# Reshaping a nanobody against a bacterial plasmid stabilization protein

The surface this nanobody covered on its target, a bacterial plasmid stabilization protein, combined isoleucine-rich strands, a lysine-bearing helix and a small acidic patch. All structures and binding outcomes here were predicted computationally, and none was measured in an assay.

Target sequence: MYRIIIKKRAKKFIDKLPKQEKLRLVTAIEELPNGSDIKKMKGHDDLMRLRVGDYRVVYTVDNGELIVLVIDAGNRGEIYNRY

Starting nanobody: QVQLQESGGGLVQAGGSLRLSCAASGRTDDVDVMGWYRQAPGKEREFVATINLGGSTNYADSVKGRFTISRDNAKNTVYLQMNSLKPEDTAVYYCAALEAVVLPPWPLSAEYMDYWGQGTQVTVSS

Predicted structure:
């Protein structure tokens, strides 16, 4: 239904992960915009955050085009410090 | 910074062929999707064709079977072979590039592309 665009910063992080962690994270991303560990980012009206264990995925949703734009991914601390 | 340079446009008779080229330069390491869009006078810029690093292609319905997109990853260059040209193919053709992976592949609207060339005019006469 939704198409997923994974921007370079997020892709680089995901590509460095061990195979099992990469699969776990990609599986959760493919379910977006659906999911249970989702909230809006404080101070960023259009940014959403997905939690997968210790990982955080920053994304936006275009409901008109049915597109999820994944702009960043990282460990909990990395994302907290950047956003 | 990615710079895109188109070439190969021109004037051609209906039924003819042209081959467009687009060379990418600069920080191209993260470019995954490249493609072609076109804009006719008084119309919005429209999707023509895209190709990703893996070689997966998408075409607008209006060009399927007539246009072929291809890519030389070693040269960071994308090509559009345009055959059986029609007057309605007349437009400025723009090369575009995207620093992202798209899952699954689908036609992308122009707003999602990261970089644009200056455009090359293709004019198809009757």
């Amino acid at each position: 239904m939704y198409r997923i665009i994974i921007k370079k910063r997020a892709k680089k992080f995901i590509d460095k992960l061990p195979k099992q962690e990469k699969l776990r994270l990609v599986t959760a991303i493919e379910e977006l915009p659906n999911g249970s560990d989702i909230k809006k980012m404080k101070g960023h009206d259009d940014l959403m955050r997905l939690r997968v264990g210790d990982y955080r995925v920053v994304y936006t949703v275009d409901n008109g085009e049915l597109i999820v734009l994944v702009i960043d991914a990282g460990n909990r601390g990395e994302i907290y410090n950047r956003y | 910074q990615v710079q895109l340079q188109e070439s190969g446009g021109g004037l051609v008779q209906a039924g003819g062929s042209l081959r467009l080229s687009c060379a990418a330069s600069g920080r191209t390491d993260d470019v995954d999707v490249m493609g072609w869009y076109r804009q006719a006078p008084g119309k919005e810029r429209e999707f023509v064709a895209t190709i990703n690093l893996g070689g997966s292609t998408n075409y607008a319905d209006s060009v399927k079977g007539r246009f072929t997109i291809s890519r030389d990853n070693a040269k960071n260059t994308v090509y559009l072979q345009m055959n059986s040209l029609k007057p309605e193919d007349t437009a400025v053709y723009y090369c575009a590039a995207l620093e992202a992976v798209v899952l699954p592949p689908w036609p992308l609207s122009a707003e999602y592309m990261d970089y644009w060339g200056q455009g090359t005019q293709v004019t198809v006469s009757s």

Numbering runs sequentially along each chain and follows no antibody scheme. The nanobody's CDR3 loop supplied most of the starting interface, with E99, V101 and L103 forming backbone hydrogen bonds to target K8, I6 and I4. Binder D30, in CDR1, made a salt bridge with target K12, and binder D114 made another with target K7.

Every swap was in the nanobody, within CDR3 unless noted. Each mutant was built on and compared with the working design, the best sequence up to that point.

## S109->P

S109, which only grazed target E65, became proline. Predicted affinity was higher, and the swap entered the working design. P109 rested against target E65 and I67, while binder E111 no longer sat near the like-charged target D62. Proline probably added nonpolar contact and stiffened the loop.

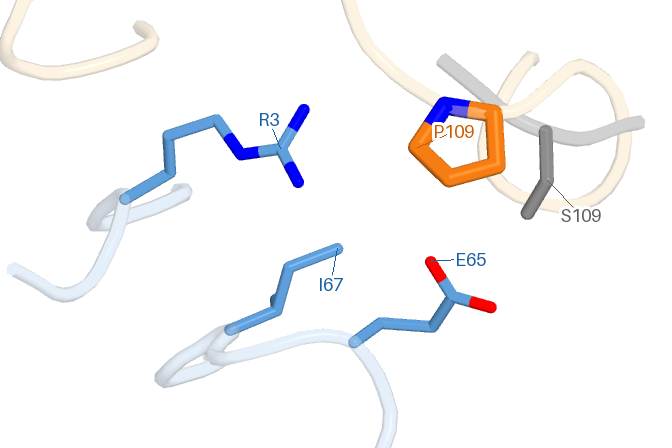
S109->P, with the old side chain in gray, the new one in orange and target R3, E65 and I67 in blue. Each close-up shows one of several predicted models, with close polar atoms joined by dashes; the description keeps to bonds found in a majority of the models.

## Y112->L

Leucine replaced Y112, which lay against target I5 and I67 and hydrogen-bonded to target D62. The mutant was predicted to bind worse, so tyrosine stayed. Of those partners, L112 kept only I5. Leucine is shorter and has no hydroxyl, so it presumably could not serve both the isoleucines and the aspartate.

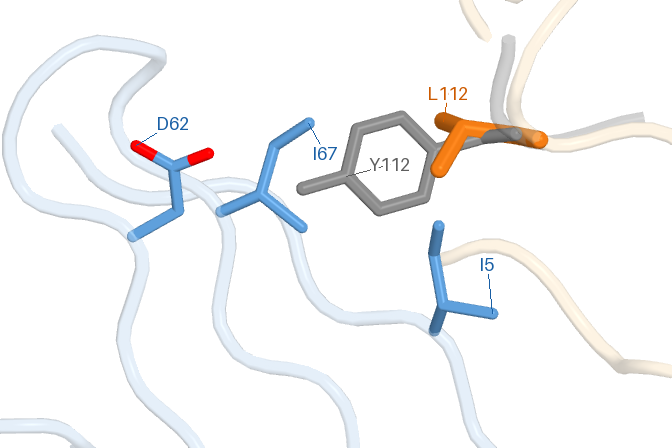
Y112->L beside target I5, D62 and I67.

## V102->L

V102, in light contact with target I4 and I5, was changed to leucine. Predicted binding was far weaker, and the swap was dropped. The nanobody could not be placed reliably on the target. Valine favors an extended backbone and may have supported the strand pairing on either side.

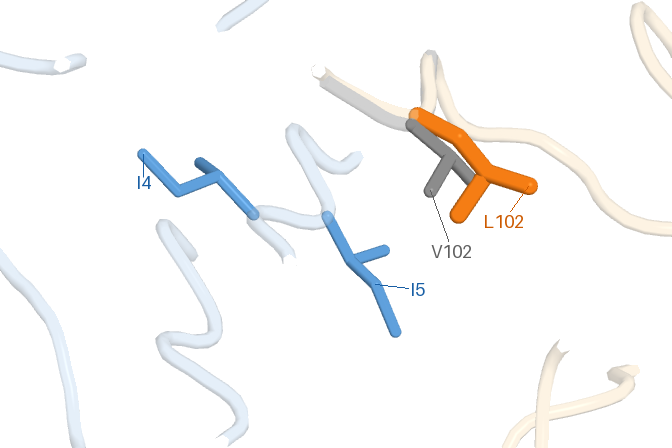
V102->L near target I4 and I5.

## L98->E

Glutamate took the place of L98, which brushed target K7. This was predicted to impair binding severely, and leucine remained. No dependable bound structure emerged. A nearby lysine does not guarantee a salt bridge, and the nonpolar leucine may have helped shape the loop.

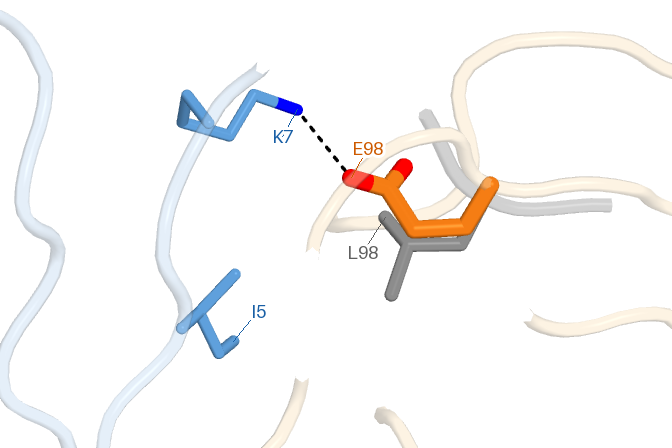
L98->E with target I5 and K7.

## L98->D and P109->Y

L98, at the fringe of target K7, became aspartate, while P109, against target E65 and I67, became tyrosine. Predicted affinity was much lower, and neither swap was kept. The binding geometry was uncertain. An acid at 98 may again have been poorly tolerated, but tyrosine's share could not be separated.

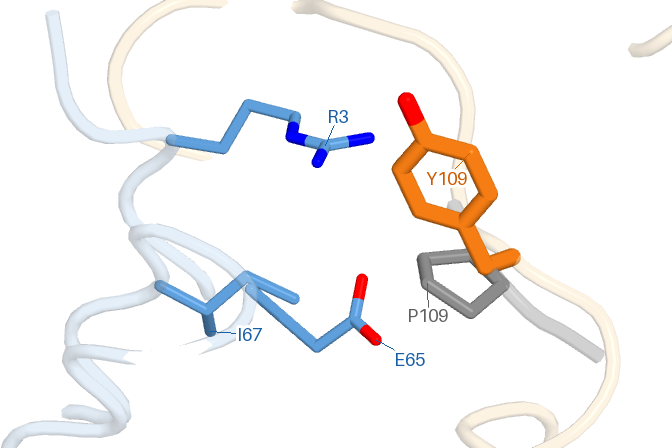
P109->Y, overlaid on the earlier design's pose, with target R3, E65 and I67.

## E111->K

E111 sat close to another negative side chain, target E65, and was exchanged for lysine. The swap was predicted to stabilize the complex and joined the working design. K111 formed a salt bridge with target D62. Reversing the charge probably turned repulsion from the acidic patch into attraction.

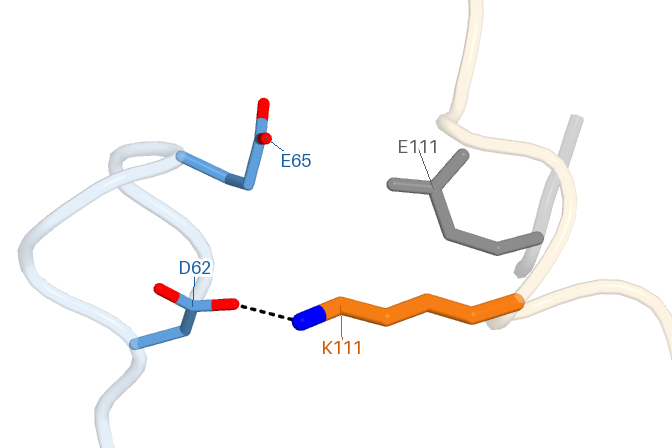
E111->K beside target D62 and E65.

## Y112->L alongside K111

Y112 still touched target I5, I67 and D62 when leucine replaced it in this new background. The mutant was predicted to bind far worse and was set aside. L112 only skimmed target I5, I67 and L69. As in the earlier leucine mutant, binder P107 lost its hydrogen bond to target R3 and binder L108 left target I5, suggesting that tyrosine also positioned its neighbors.

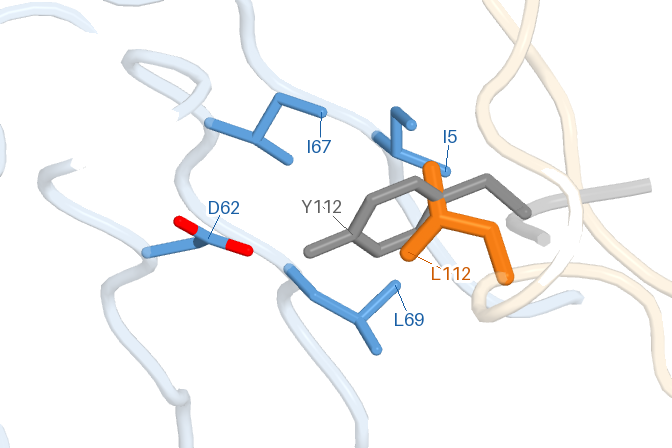
Y112->L among target I5, D62, I67 and L69.

## D29->E and P104->G

In CDR1, D29 had no lasting target contact and became glutamate, while P104, which leaned on target R3, became glycine. Predicted binding was stronger, and both swaps were carried forward. E29 stayed out of steady contact and G104 barely reached R3. Binder P105 took over from W106 against that arginine, and binder L103 gained contact with target I6. Glycine may have let the loop settle, although neither swap was tested alone.

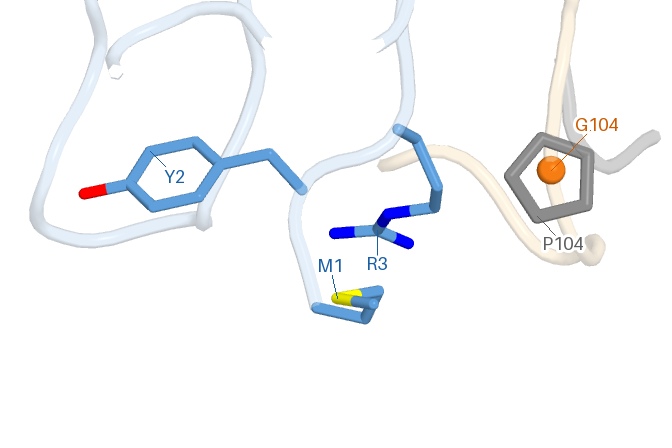
P104->G with target M1, Y2 and R3.

## V102->I and P109->S

Isoleucine replaced V102, which lightly touched target I4 and I5, and serine replaced P109, which met target E65 and I67. The pair was predicted to destabilize the complex greatly and was discarded. I102 kept the same faint contacts, and S109 hydrogen-bonded to target E65. Losing proline plausibly contributed, given the earlier comparison with serine, as may the extra bulk at 102.

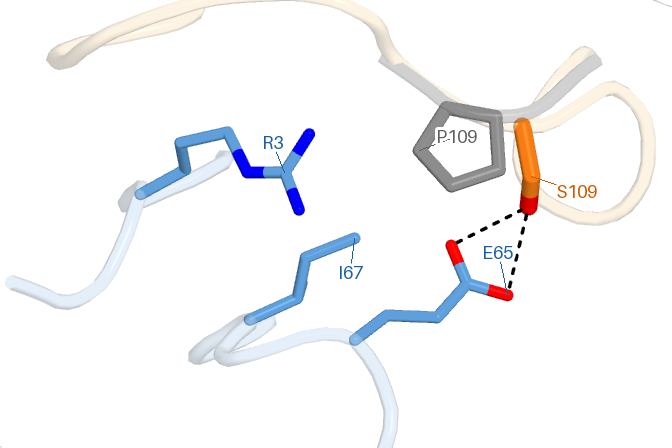
P109->S near target R3, E65 and I67.

## L103->T

L103 paired with the backbone of target I4 and nestled against target I4 and I6. With threonine in its place, predicted affinity was lower, so leucine stayed. T103 kept the contacts with I4 and added a hydrogen bond to its backbone, but lost I6. The polar bond apparently did not repay the lost hydrophobic contact.

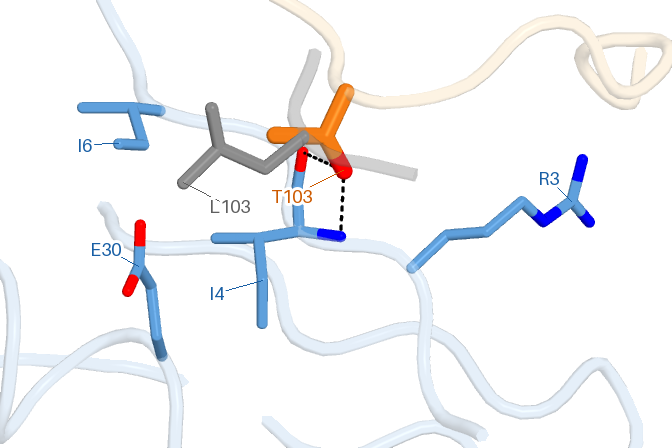
L103->T with target R3, I4, I6 and E30.

## A100->L

A100, tucked against target K7, was enlarged to leucine. The swap was predicted to impair binding sharply and was not retained. No trustworthy arrangement of the complex was found. Leucine may have been too bulky for a spot where the two backbones ran close together.

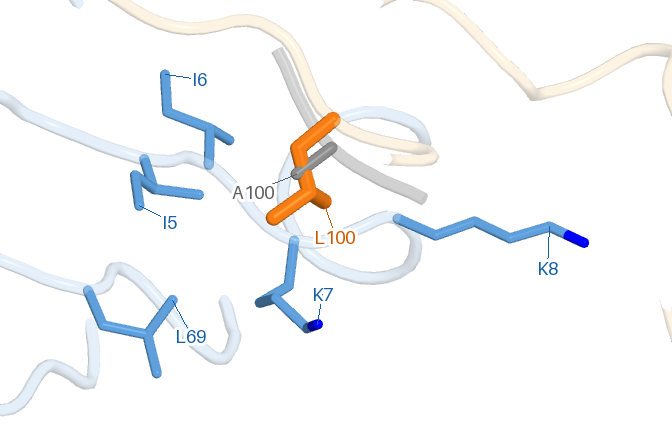
A100->L amid target I5, I6, K7, K8 and L69.

## W106->P

W106, by now without a consistent target contact, became proline. The mutant was predicted to bind worse, leaving the working design unchanged. P106 just reached target R3, while binder P105 and L108 lost their packing there. Proline's restricted backbone may have distorted the turn.

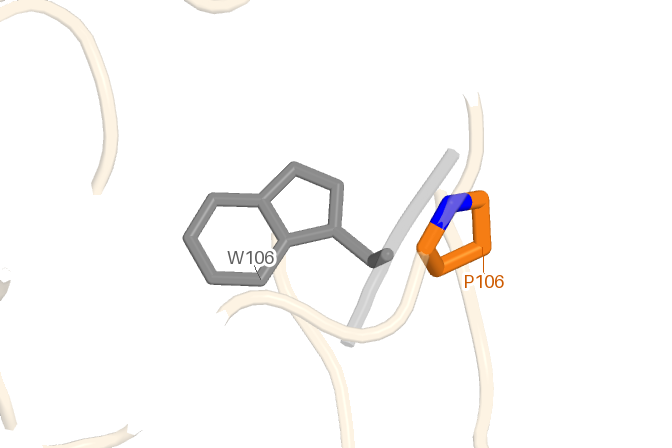
W106->P, with no target residue close enough to draw.

## L108->I

L108, which contacted target R3 and I5, was swapped for isoleucine. Predicted affinity was about the same, and leucine was retained. I108 held R3 but lost I5, while binder V101 gained contact with target I6. These small shifts may have offset each other.

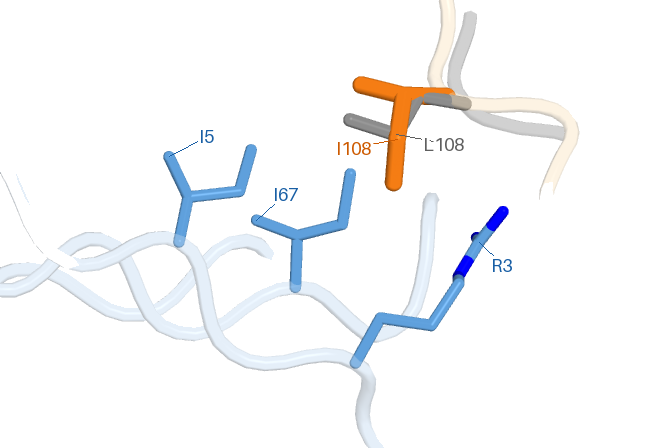
L108->I beside target R3, I5 and I67.

## A100->S

Serine replaced A100, whose methyl group lay by target K7. Predicted binding was much weaker, so alanine stayed. S100 still touched K7 and even hydrogen-bonded to it, but binder E99 lost its backbone bond to target K8. Together with the leucine result, this suggested a tight site where even an added hydroxyl could disturb the pairing.

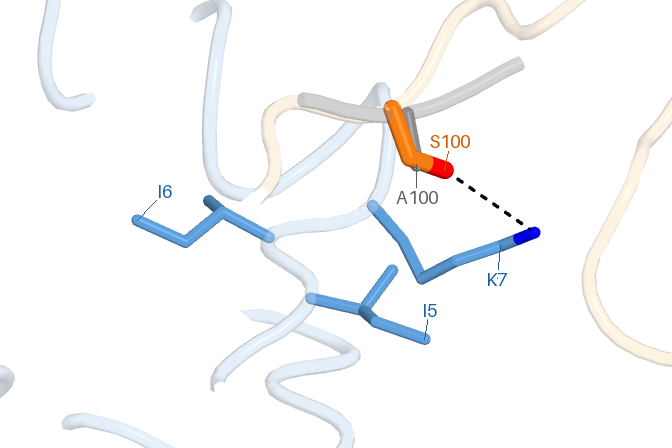
A100->S with target I5, I6 and K7.

## T57->P and M113->I

T57 in CDR2 became proline and M113 became isoleucine, neither having steadily touched the target. Predicted binding was essentially unchanged, and the pair was not adopted. The new residues also lacked lasting contacts, which probably accounted for the tolerance.

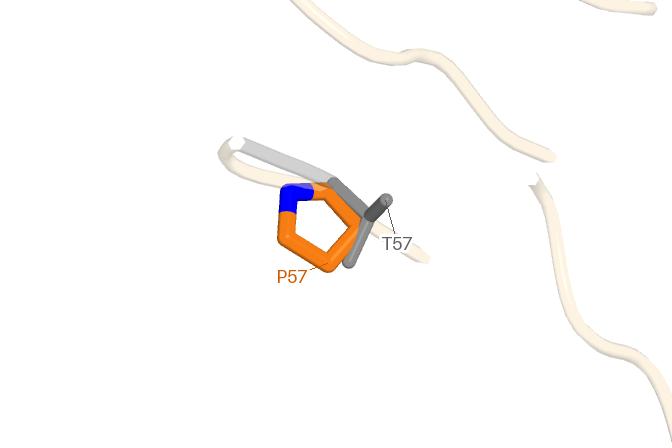
T57->P, with no target residue within drawing distance.

## W106->G

W106, with no regular partner on the target, was trimmed to glycine. Predicted affinity held roughly level, and the working design kept tryptophan. The G106 backbone hydrogen-bonded to target R3, while binder P105 and L108 lost their packing on it. Proline had caused the same losses, so glycine's flexibility or its new bond may have made the difference.

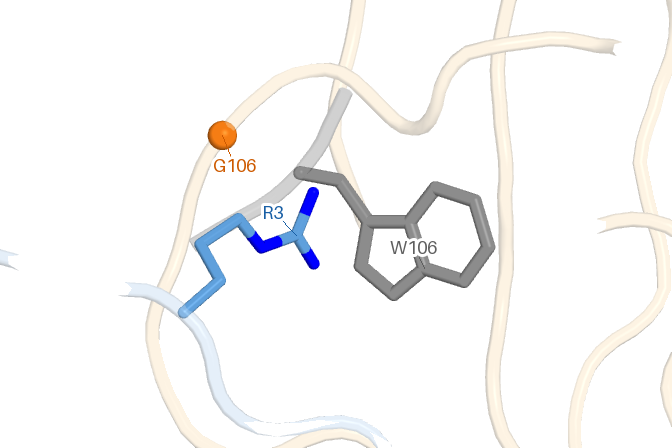
W106->G next to target R3.

## P107->F

P107, whose backbone hydrogen-bonded to target R3, became phenylalanine. This was predicted to destabilize the complex markedly, and proline remained. The bond survived, and although binder L108 slipped off R3, that loss had been tolerated with G106. The contacts thus explained little, but proline may have been holding the turn in shape.

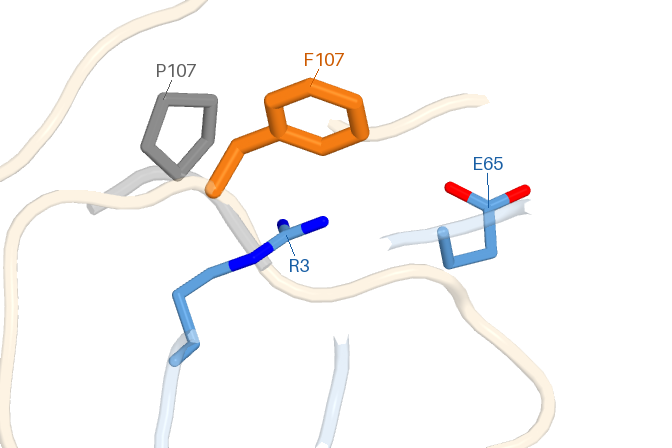
P107->F near target R3 and E65.

## P107->L and P109->G

Leucine replaced P107, with its backbone bond to target R3, and glycine replaced P109, which sat on target E65 and I67. The mutant was predicted to bind much worse and was rejected. Its placement was too uncertain to assign contacts. Removing both prolines may have loosened the loop, though their separate effects were unresolved.

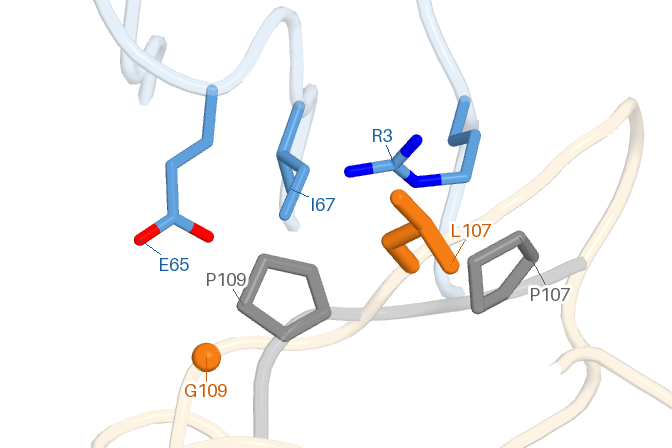
P107->L and P109->G with target R3, E65 and I67.

## The resulting design

The best design overall carried D29->E, P104->G, S109->P and E111->K. Its predicted affinity was far higher than that of the starting nanobody, and its interface was modelled with confidence.

Final sequence: QVQLQESGGGLVQAGGSLRLSCAASGRTEDVDVMGWYRQAPGKEREFVATINLGGSTNYADSVKGRFTISRDNAKNTVYLQMNSLKPEDTAVYYCAALEAVVLGPWPLPAKYMDYWGQGTQVTVSS

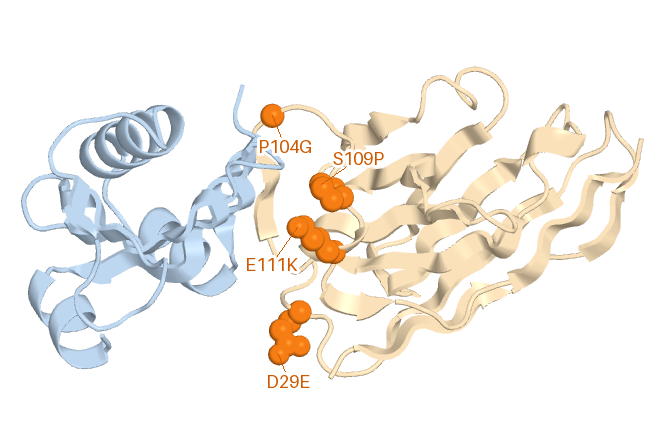
The whole final complex, with the target in pale blue, the binder in pale orange and side chains that differ from the start as orange spheres.

## What this target wants from a binder

The predictions favored a CDR3 whose backbone paired with the target through E99, V101 and L103. Along that stretch, they preferred a small alanine at 100, valine at 102 and a hydrophobic leucine at 103. Binder Y112 suited the mixed surface of target I5, I67 and D62, supported by an aliphatic residue at 108 and prolines at 107 and 109. Glycine at 104 was favored in combination with binder E29.

The preferred charges matched the local surface: acidic binder D30 and D114 faced target lysines, while basic K111 faced target D62. The predictions argued against acids at 98, larger side chains at 100 or 102, threonine at 103, proline at 106, leucine at 112 and replacing P107 or P109. Here, keeping the backbone pairing and hydrophobic packing appeared to matter more than adding a hydrogen bond.